The target is a putative phage metallopeptidase domain-containing protein: MSAVFFEEAPEVREIAERIIDKHHPHLKDAKGVIGYYFRDGNSDWAGKAKKCTAFERHVTDYMLFVFINKDAWRVFTPDQRQALVDHELCHFKRKSERVWNEEKKVWEDKYDPANASESWQMREHDVEEFSEIIQRHGLWETGIERFAVAVREADYQMDLEDYEREQLRAVK

The starting design is a 65-residue minibinder: MTEFDRLPEDEQKRVIQEALTEAPDGFFGSGEPGETVMLSDEVFKRLLSNPGFRAYAAAWLASQQ

Predicted starting complex, target first:
């Protein structure tokens, strides 16, 4: 018989709230509805985001959970920790609409209320696919296309950094 | 005042962990069948301070008699 241990993860919350401020505008006024926990026990994942069940909402007053595998966290670098937390926050989709702000004369996003379960949906990863299907059929659906764009942009940045390092070595 | 409320805190914690281990919806996104749920004191006390959770724990304990 195995056990799973849950504890509050305030250091994860600190990282997450900074990431929300930078990258997740739909979460800025919803920081208080997210609960962060370390999970210590056997698992095959480093992090897990979930929408709270009706029971969990009733007894915790949270709408969303982020669980972080404690063993993975201990061995991750600071950059890996930030990427993991950002990844889990990407799972939280919030219903919104575009509305005209007459005073400012601009279109703005109006987000559904943070404290309503109906406001929240879980977003899947852009890609869940076998590599040979991509090899045979190419970028055959929208999620794969978006992922391919992100990969090309990341490759460009890595190539630029490698080029800059080689220039610095040559000047030594 | 329920039977749960009369328990010492260490027994309240054991009751809560047993109740969550048996929760059908996998509270905290519980993992595989047979996993025992354990809570830090901070998580336990936060849950214990919630009136809805106290009602759940009291009802669960009553169902065990």
């Amino acid at each position: 018989m195995s056990a799973v241990f849950f504890e509050e993860a305030p250091e994860v919350r600190e990282i997450a709230e900074r990431i929300i401020d930078k990258h997740h505008p739909h979460l800025k006024d919803a920081k208080g509805v997210i609960g962060y926990y370390f999970r210590d026990g056997n698992s095959d994942w480093a992090g897990k985001a979930k929408k709270c069940t009706a029971f969990e909402r009733h007894v915790t007053d949270y709408m969303l959970f982020v669980f972080i595998n404690k063993d993975a966290w201990r061995v991750f670098t600071p950059d890996q920790r930030q990427a993991l937390v950002d990844h889990e926050l990407c799972h939280f989709k919030r219903k919104s609409e575009r509305v005209w702000n007459e005073e400012k004369k601009v279109w703005e996003d109006k987000y559904d209320p943070a404290n309503a379960s109906e406001s929240w949906q879980m977003r899947e990863h852009d890609v869940e696919e076998f590599s040979e299907i991509i090899q045979r059929h190419g970028l055959w659906e929208t999620g794969i296309e978006r992922f391919a764009v992100a990969v090309r942009e990341a490759d460009y940045q890595m190539d630029l950094e490698d080029y800059e390092r080689e220039q610095l070595r040559a000047v030594k | 005042m329920t039977e749960f409320d009369r328990l010492p805190e260490d027994e309240q914690k054991r009751v809560i962990q047993e109740a969550l281990t048996e929760a059908p919806d996998g509270f905290f996104g519980s993992g595989e069948p047979g996993e025992t749920v354990m809570l830090s004191d901070e998580v336990f006390k936060r849950l214990l301070s919630n009136p809805g959770f106290r009602a759940y724990a009291a009802a669960w304990l009553a169902s065990q008699q």

The site has two parts. The target strand from Ser2 to Glu8 offers a backbone edge, which pairs with the binder strand from Thr36 to Leu39. Beside it, a target helix carrying Phe55, Glu56 and Val59 meets the binder's third helix and the loop around binder Phe28. Every structure and binding outcome here comes from computation, and none from measurement.

Glycine in place of binder Asn50, with arginine in place of Tyr56, is predicted to weaken binding relative to the start. Asn50, in a loop, hydrogen-bonds to target Asp61 and the backbone of target Val59, while Tyr56, in the third helix, rests against target Phe55. The mutant cannot be placed reliably, and losing either the amide or the aromatic ring could be responsible.

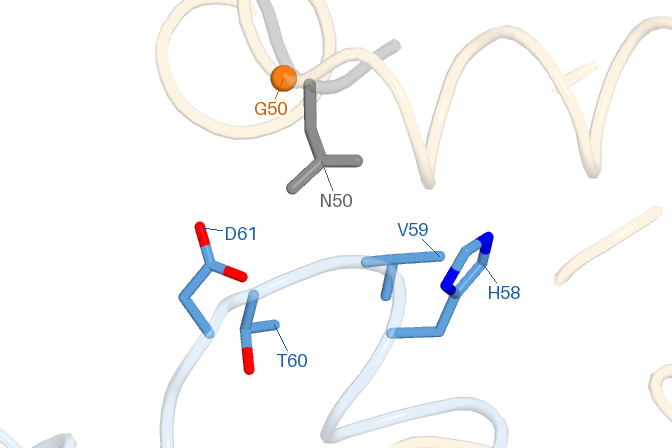
Glycine in place of binder Asn50 near target His58 to Asp61, with the old side chain gray, the new residue orange and target residues blue. Dashes in these pictures mark polar contacts in a single prediction; the text follows the consensus of the predictions, so the two can differ.

Leucine in place of binder Asn50, on its own, also scores below the start and leaves the binding geometry uncertain. Leucine is about the size of asparagine, but its side chain cannot hydrogen-bond, which suggests that the amide's bonds to target Val59 and Asp61 matter.

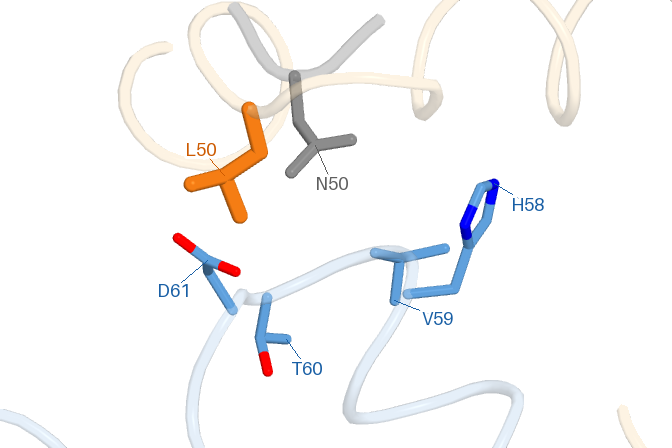
Leucine in place of binder Asn50, beside target Val59, Thr60 and Asp61.

Arginine in place of binder Phe27, with asparagine in place of Gly52, is computed to be favorable. Phe27 lies against target Phe55, Glu56 and Val59, whereas the arginine only grazes Glu56. In the third helix, Asn52 turns a marginal contact into packing against target His58 and a hydrogen bond to its backbone. Binder Leu20 also gains contact with target Phe55. These gains may outweigh the lost ring, though neither change is tested alone. Both are carried forward in the best design so far.

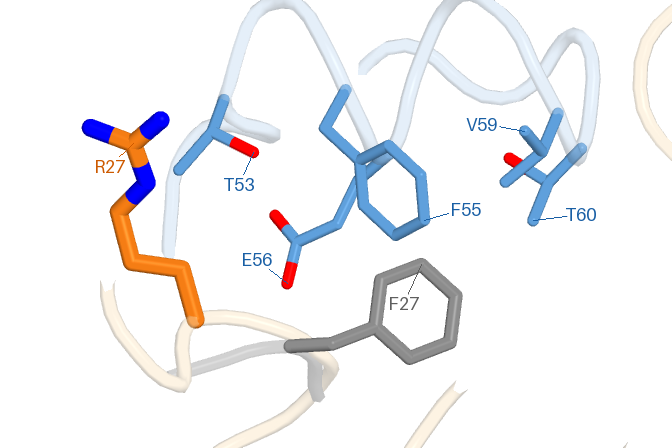
Arginine in place of binder Phe27, near target Phe55, Glu56 and Val59.

With aspartate in place of binder Ser30 and serine in place of Met38, predicted binding is essentially unchanged. Loop position 30 trades contact with target Phe67 for salt bridges to target Lys48 and Lys50. Ser38 keeps methionine's backbone bonds to target Val4 and Phe6 and its contact with target Phe5. The new charge pairs may only repay the cost of shedding water, or the changes may offset each other. Neither is kept.

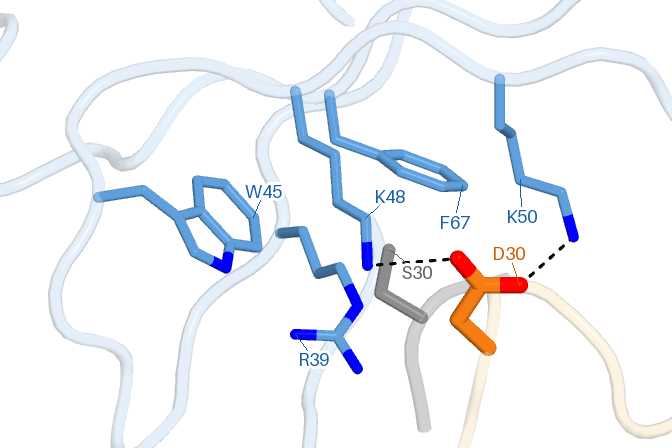
Aspartate in place of binder Ser30, among target Arg39, Lys48, Lys50 and Phe67.

A mutant with serine in place of both binder Glu35 and Thr36 scores far below the best design so far. Glu35 forms a salt bridge with target Arg39, and Thr36 pairs with the backbone of target Ser2 and Val4 while touching target Ala3. No dependable complex emerges. Serine lacks both glutamate's charge and the branching that suits threonine to a strand, so either loss could unsettle the pairing.

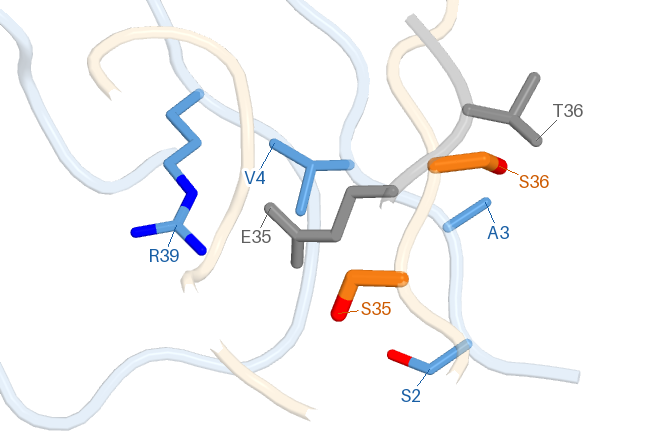
Serine in place of binder Glu35 and Thr36, beside target Ser2, Ala3, Val4 and Arg39.

Glycine in place of binder Ser30, with alanine in place of Gly31, is predicted to strengthen binding. Position 30 gives up its contact with target Phe67, and both new residues only brush the target, near its Arg39. Binder Phe28 gains contact with target Thr60, while binder Gly29 loses a backbone bond to target Lys50. Direct contacts explain little, though shifting the flexible glycine may let the loop settle differently. Both changes are kept.

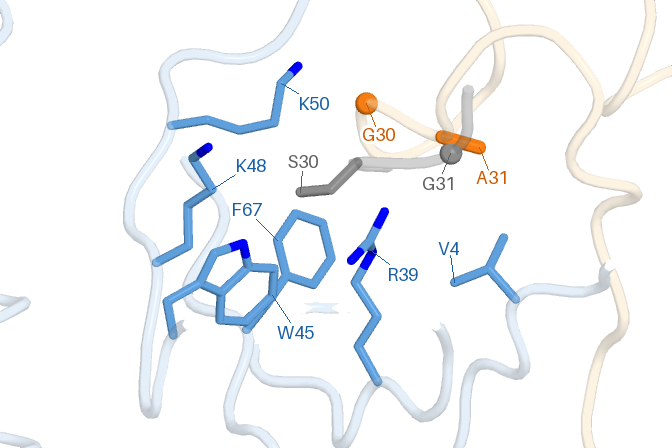
Glycine in place of binder Ser30 and alanine in place of Gly31, near target Val4, Arg39, Lys50 and Phe67.

Tyrosine in place of binder Leu39 is computed to be unfavorable. The leucine sits in the strand against target Phe6, whereas tyrosine makes only glancing contact with target Phe5 and Phe6. The longer, rigid ring apparently fits this spot less well than a branched aliphatic side chain.

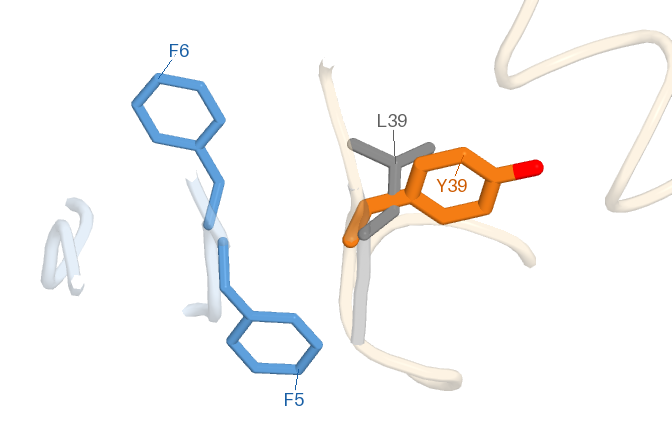
Tyrosine in place of binder Leu39, next to target Phe5 and Phe6.

Tyrosine in place of both binder Gly29 and Leu47 is predicted to weaken binding greatly. Loop position 29 exchanges a backbone hydrogen bond to target Glu56 for contact with target Phe67, and Tyr47, in the second helix, meets target Thr60 more fully than leucine does. Binder Glu42 also comes close to the like-charged target Glu8. The added bulk may distort the interface, but the two rings' effects cannot be separated.

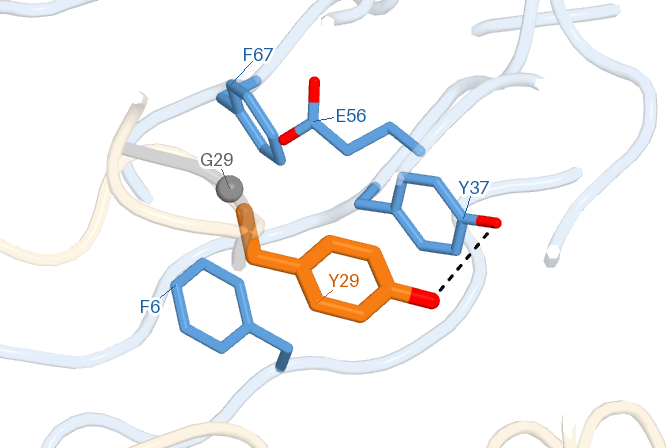
Tyrosine in place of binder Gly29, among target Phe6, Tyr37, Glu56 and Phe67.

Serine in place of binder Arg27, with histidine in place of Arg46, scores about level with the best design so far. Position 27 only skims target Glu56 either way. In the second helix, His46 gives up arginine's salt bridge with target Glu8 and leans on target Tyr62 instead, so one contact may compensate for the other. The arginines stay.

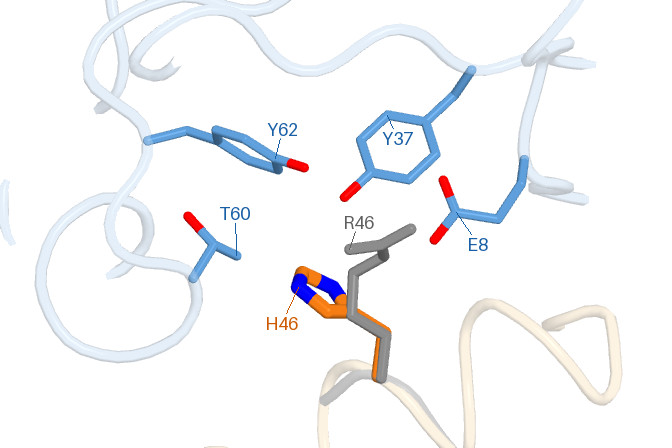
Histidine in place of binder Arg46, near target Glu8, Tyr37 and Tyr62.

Arginine in place of binder Glu18 scores above the best design so far and is carried forward. Neither residue at this first-helix position holds a lasting contact with the target. Elsewhere, binder Glu35 loses its salt bridge to target Arg39, and binder Ser40 its contact with target Phe5. The contacts do not explain the gain, although longer-range attraction to the acidic target is one possibility.

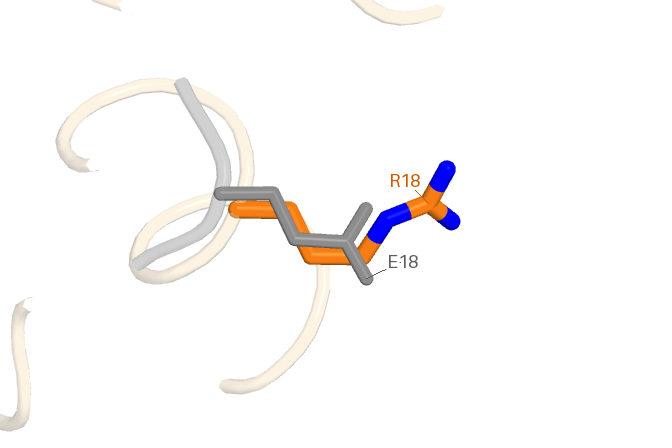
Arginine in place of binder Glu18, with no target residue near enough to be drawn.

Tyrosine in place of binder Pro24, together with lysine in place of Gly29, is computed to be strongly unfavorable. Pro24 lightly touches target Phe55, while the tyrosine finds no steady partner. Lys29 loses glycine's backbone bonds to target Arg39 and Glu56 and lies against target Lys50, another positive residue. Proline and glycine both shape loops, so either replacement may disturb this one.

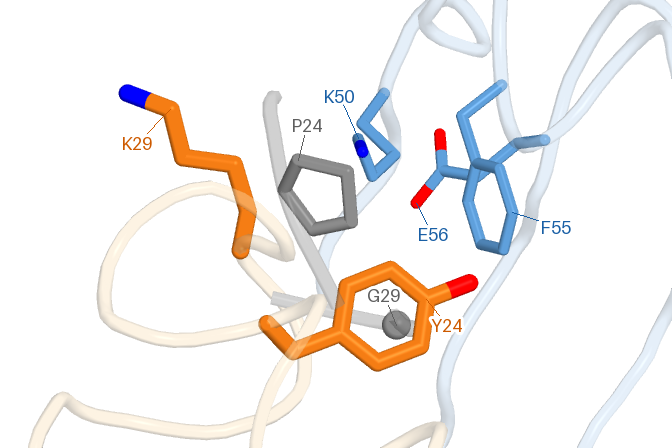
Tyrosine in place of binder Pro24 and lysine in place of Gly29, near target Lys50, Phe55 and Glu56, with the old binder laid onto the new pose.

Predicted binding weakens with asparagine in place of binder Gly29 and phenylalanine in place of Leu47. Asn29 bonds to target Glu56 through backbone and side chain but drops the bond to target Arg39. Phe47 settles against target Thr60, binder Phe28 shifts from that residue toward target Tyr37, Phe65 and Phe67, and binder Asn50 loses its bond to target Asp61. The new contacts seem to come at the expense of better ones.

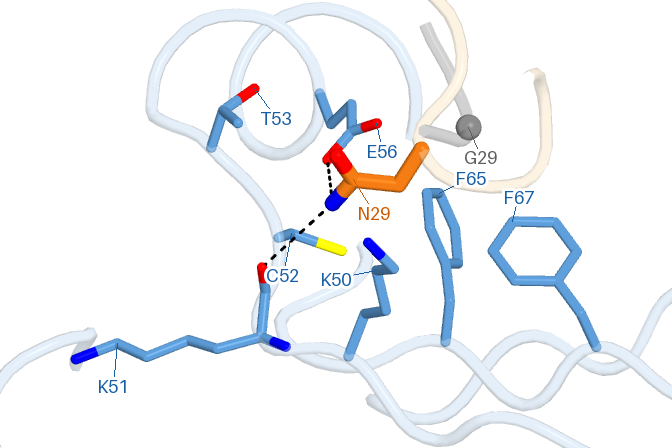
Asparagine in place of binder Gly29, near target Lys50, Glu56 and Phe67.

Valine in place of binder Leu20, with serine in place of Asp25, scores far below the best design so far. Leu20, in the first helix, lies against target Phe55, and Asp25, in the loop, grazes target Thr53 and Phe55. Neither shorter replacement maintains contact. Reduced cover of the target's aromatic ring is a plausible cause, though the serine may also alter the loop.

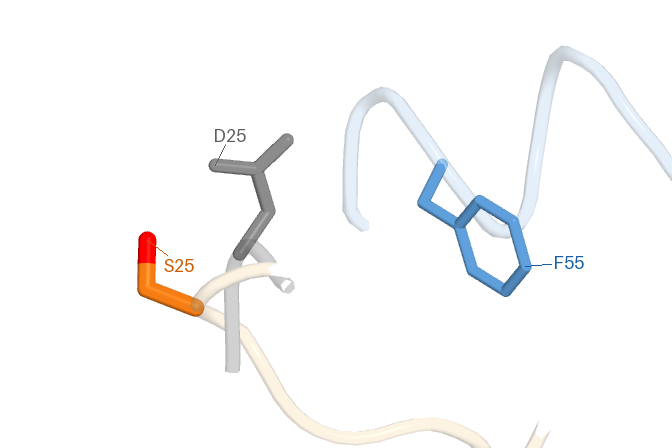
Serine in place of binder Asp25, near target Phe55.

Glutamate in place of binder Val37 is predicted to weaken binding sharply. The valine sits mid-strand against target Phe6, and the mutant has no trustworthy placement. A charged group is probably costly to bury beside that ring, and glutamate also favors strands less than valine does.

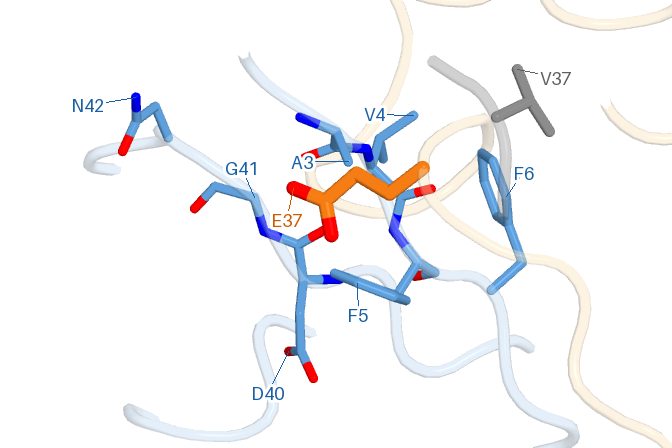
Glutamate in place of binder Val37, near target Val4, Phe5 and Phe6, with the mutant laid onto the earlier design's pose.

Arginine in place of both binder Gly34 and Glu35 is computed to be highly unfavorable. In the loop leading into the strand, Gly34 skims target Met1 and Ser2, and Glu35 rests on target Val4. The mutant's position on the target is unresolved. The long, positive side chains might crowd the strand's entrance or be repelled by target Arg39.

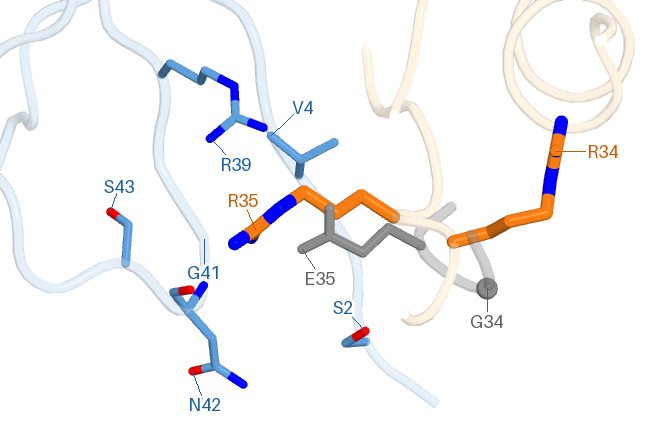
Arginine in place of binder Gly34 and Glu35, near target Ser2, Val4 and Arg39, with the mutant laid onto the earlier design's pose.

A large drop in predicted binding follows from isoleucine in place of binder Arg46 and methionine in place of Tyr56. Ile46 still touches target Glu8 but cannot form the salt bridge, and Met56 still meets target Phe55 but without a ring. The His46 mutant loses the same bridge at no net cost, so the missing tyrosine or isoleucine's own fit may matter more.

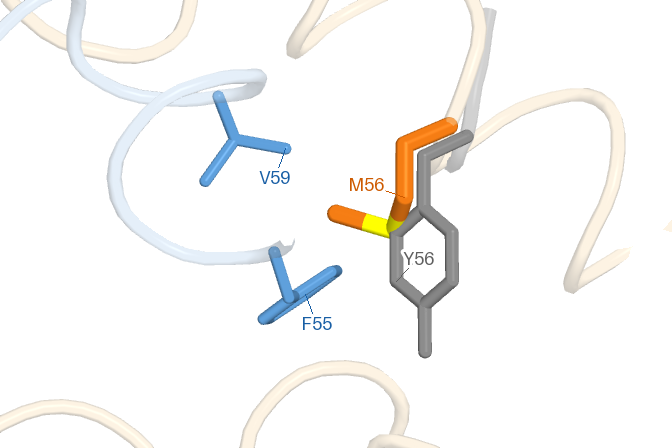
Methionine in place of binder Tyr56, beside target Phe55 and Val59.

Aspartate in place of binder Glu42 makes little computed difference and is not kept. In the second helix, the glutamate hardly reaches target Glu8, whereas aspartate lies against it and hydrogen-bonds to its backbone. Bringing acidic residues together may cancel the benefit of that bond.

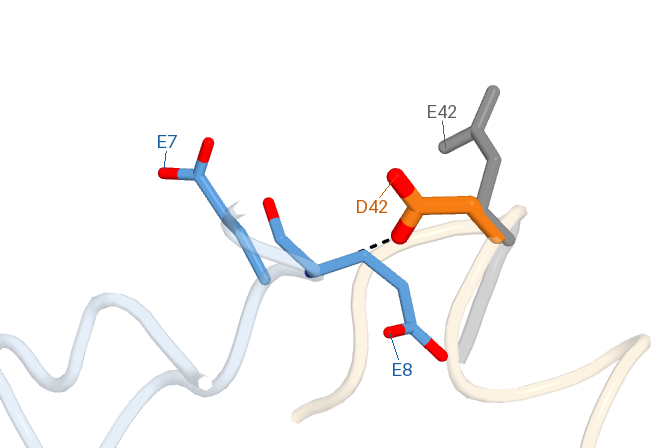
Aspartate in place of binder Glu42, next to target Glu7 and Glu8.

Leucine in place of binder Thr36, with glutamate in place of Asn50, scores below the best design so far. Leu36 preserves the backbone pairing with target Ser2 and Val4 and adds contact with target Met1. Glu50 loses the hydrogen bonds to target Val59 and Asp61, as expected of a carboxylate with no hydrogen to donate. This echoes the other changes at position 50, though a cost from Leu36 is not excluded.

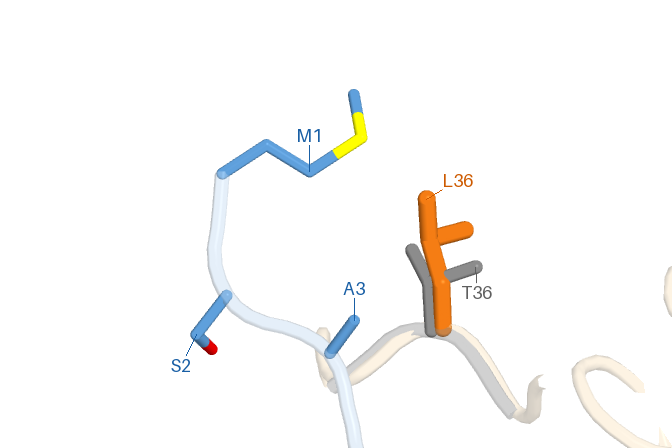
Leucine in place of binder Thr36, beside target Met1, Ser2 and Ala3.

The best design overall scores far above the start and has a confidently predicted interface. It carries arginine in place of Glu18 and Phe27, glycine in place of Ser30, alanine in place of Gly31 and asparagine in place of Gly52.

Its sequence is: MTEFDRLPEDEQKRVIQRALTEAPDGRFGGAEPGETVMLSDEVFKRLLSNPNFRAYAAAWLASQQ

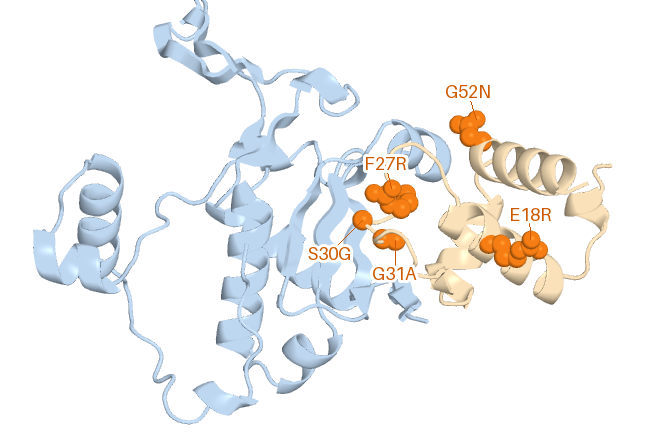
The whole final complex, with the target pale blue, the binder pale orange and the side chains that differ from the start as orange spheres.

The predictions favor a binder whose positions 36, 38 and 40 pair through the backbone with target Ser2, Val4 and Phe6. Aliphatic side chains suit binder positions 37 and 39, against target Phe6, where glutamate and tyrosine, respectively, are unfavorable.

At the target helix, the modelled interface relies on hydrophobic and aromatic cover, with binder Leu20, Ala23, Phe28 and Tyr56 around target Phe55, and binder Phe53 against target Val59. Asparagine is favored at binder position 50, where it bonds to target Asp61 and the Val59 backbone. Evidence from paired changes also supports asparagine at binder position 52, facing target His58, and glycines at binder positions 29 and 30, whose backbones reach target Arg39. Arginine at binder position 46 complements target Glu8, though histidine appears tolerable, and arginine is preferred to glutamate at position 18 without any steady contact.

The predictions disfavor removing the amide of binder Asn50. With less certainty, because these changes come in pairs, they also disfavor adding a side chain at binder position 29, shortening Leu20, removing the ring of Tyr56, and placing arginines at positions 34 and 35, near target Arg39.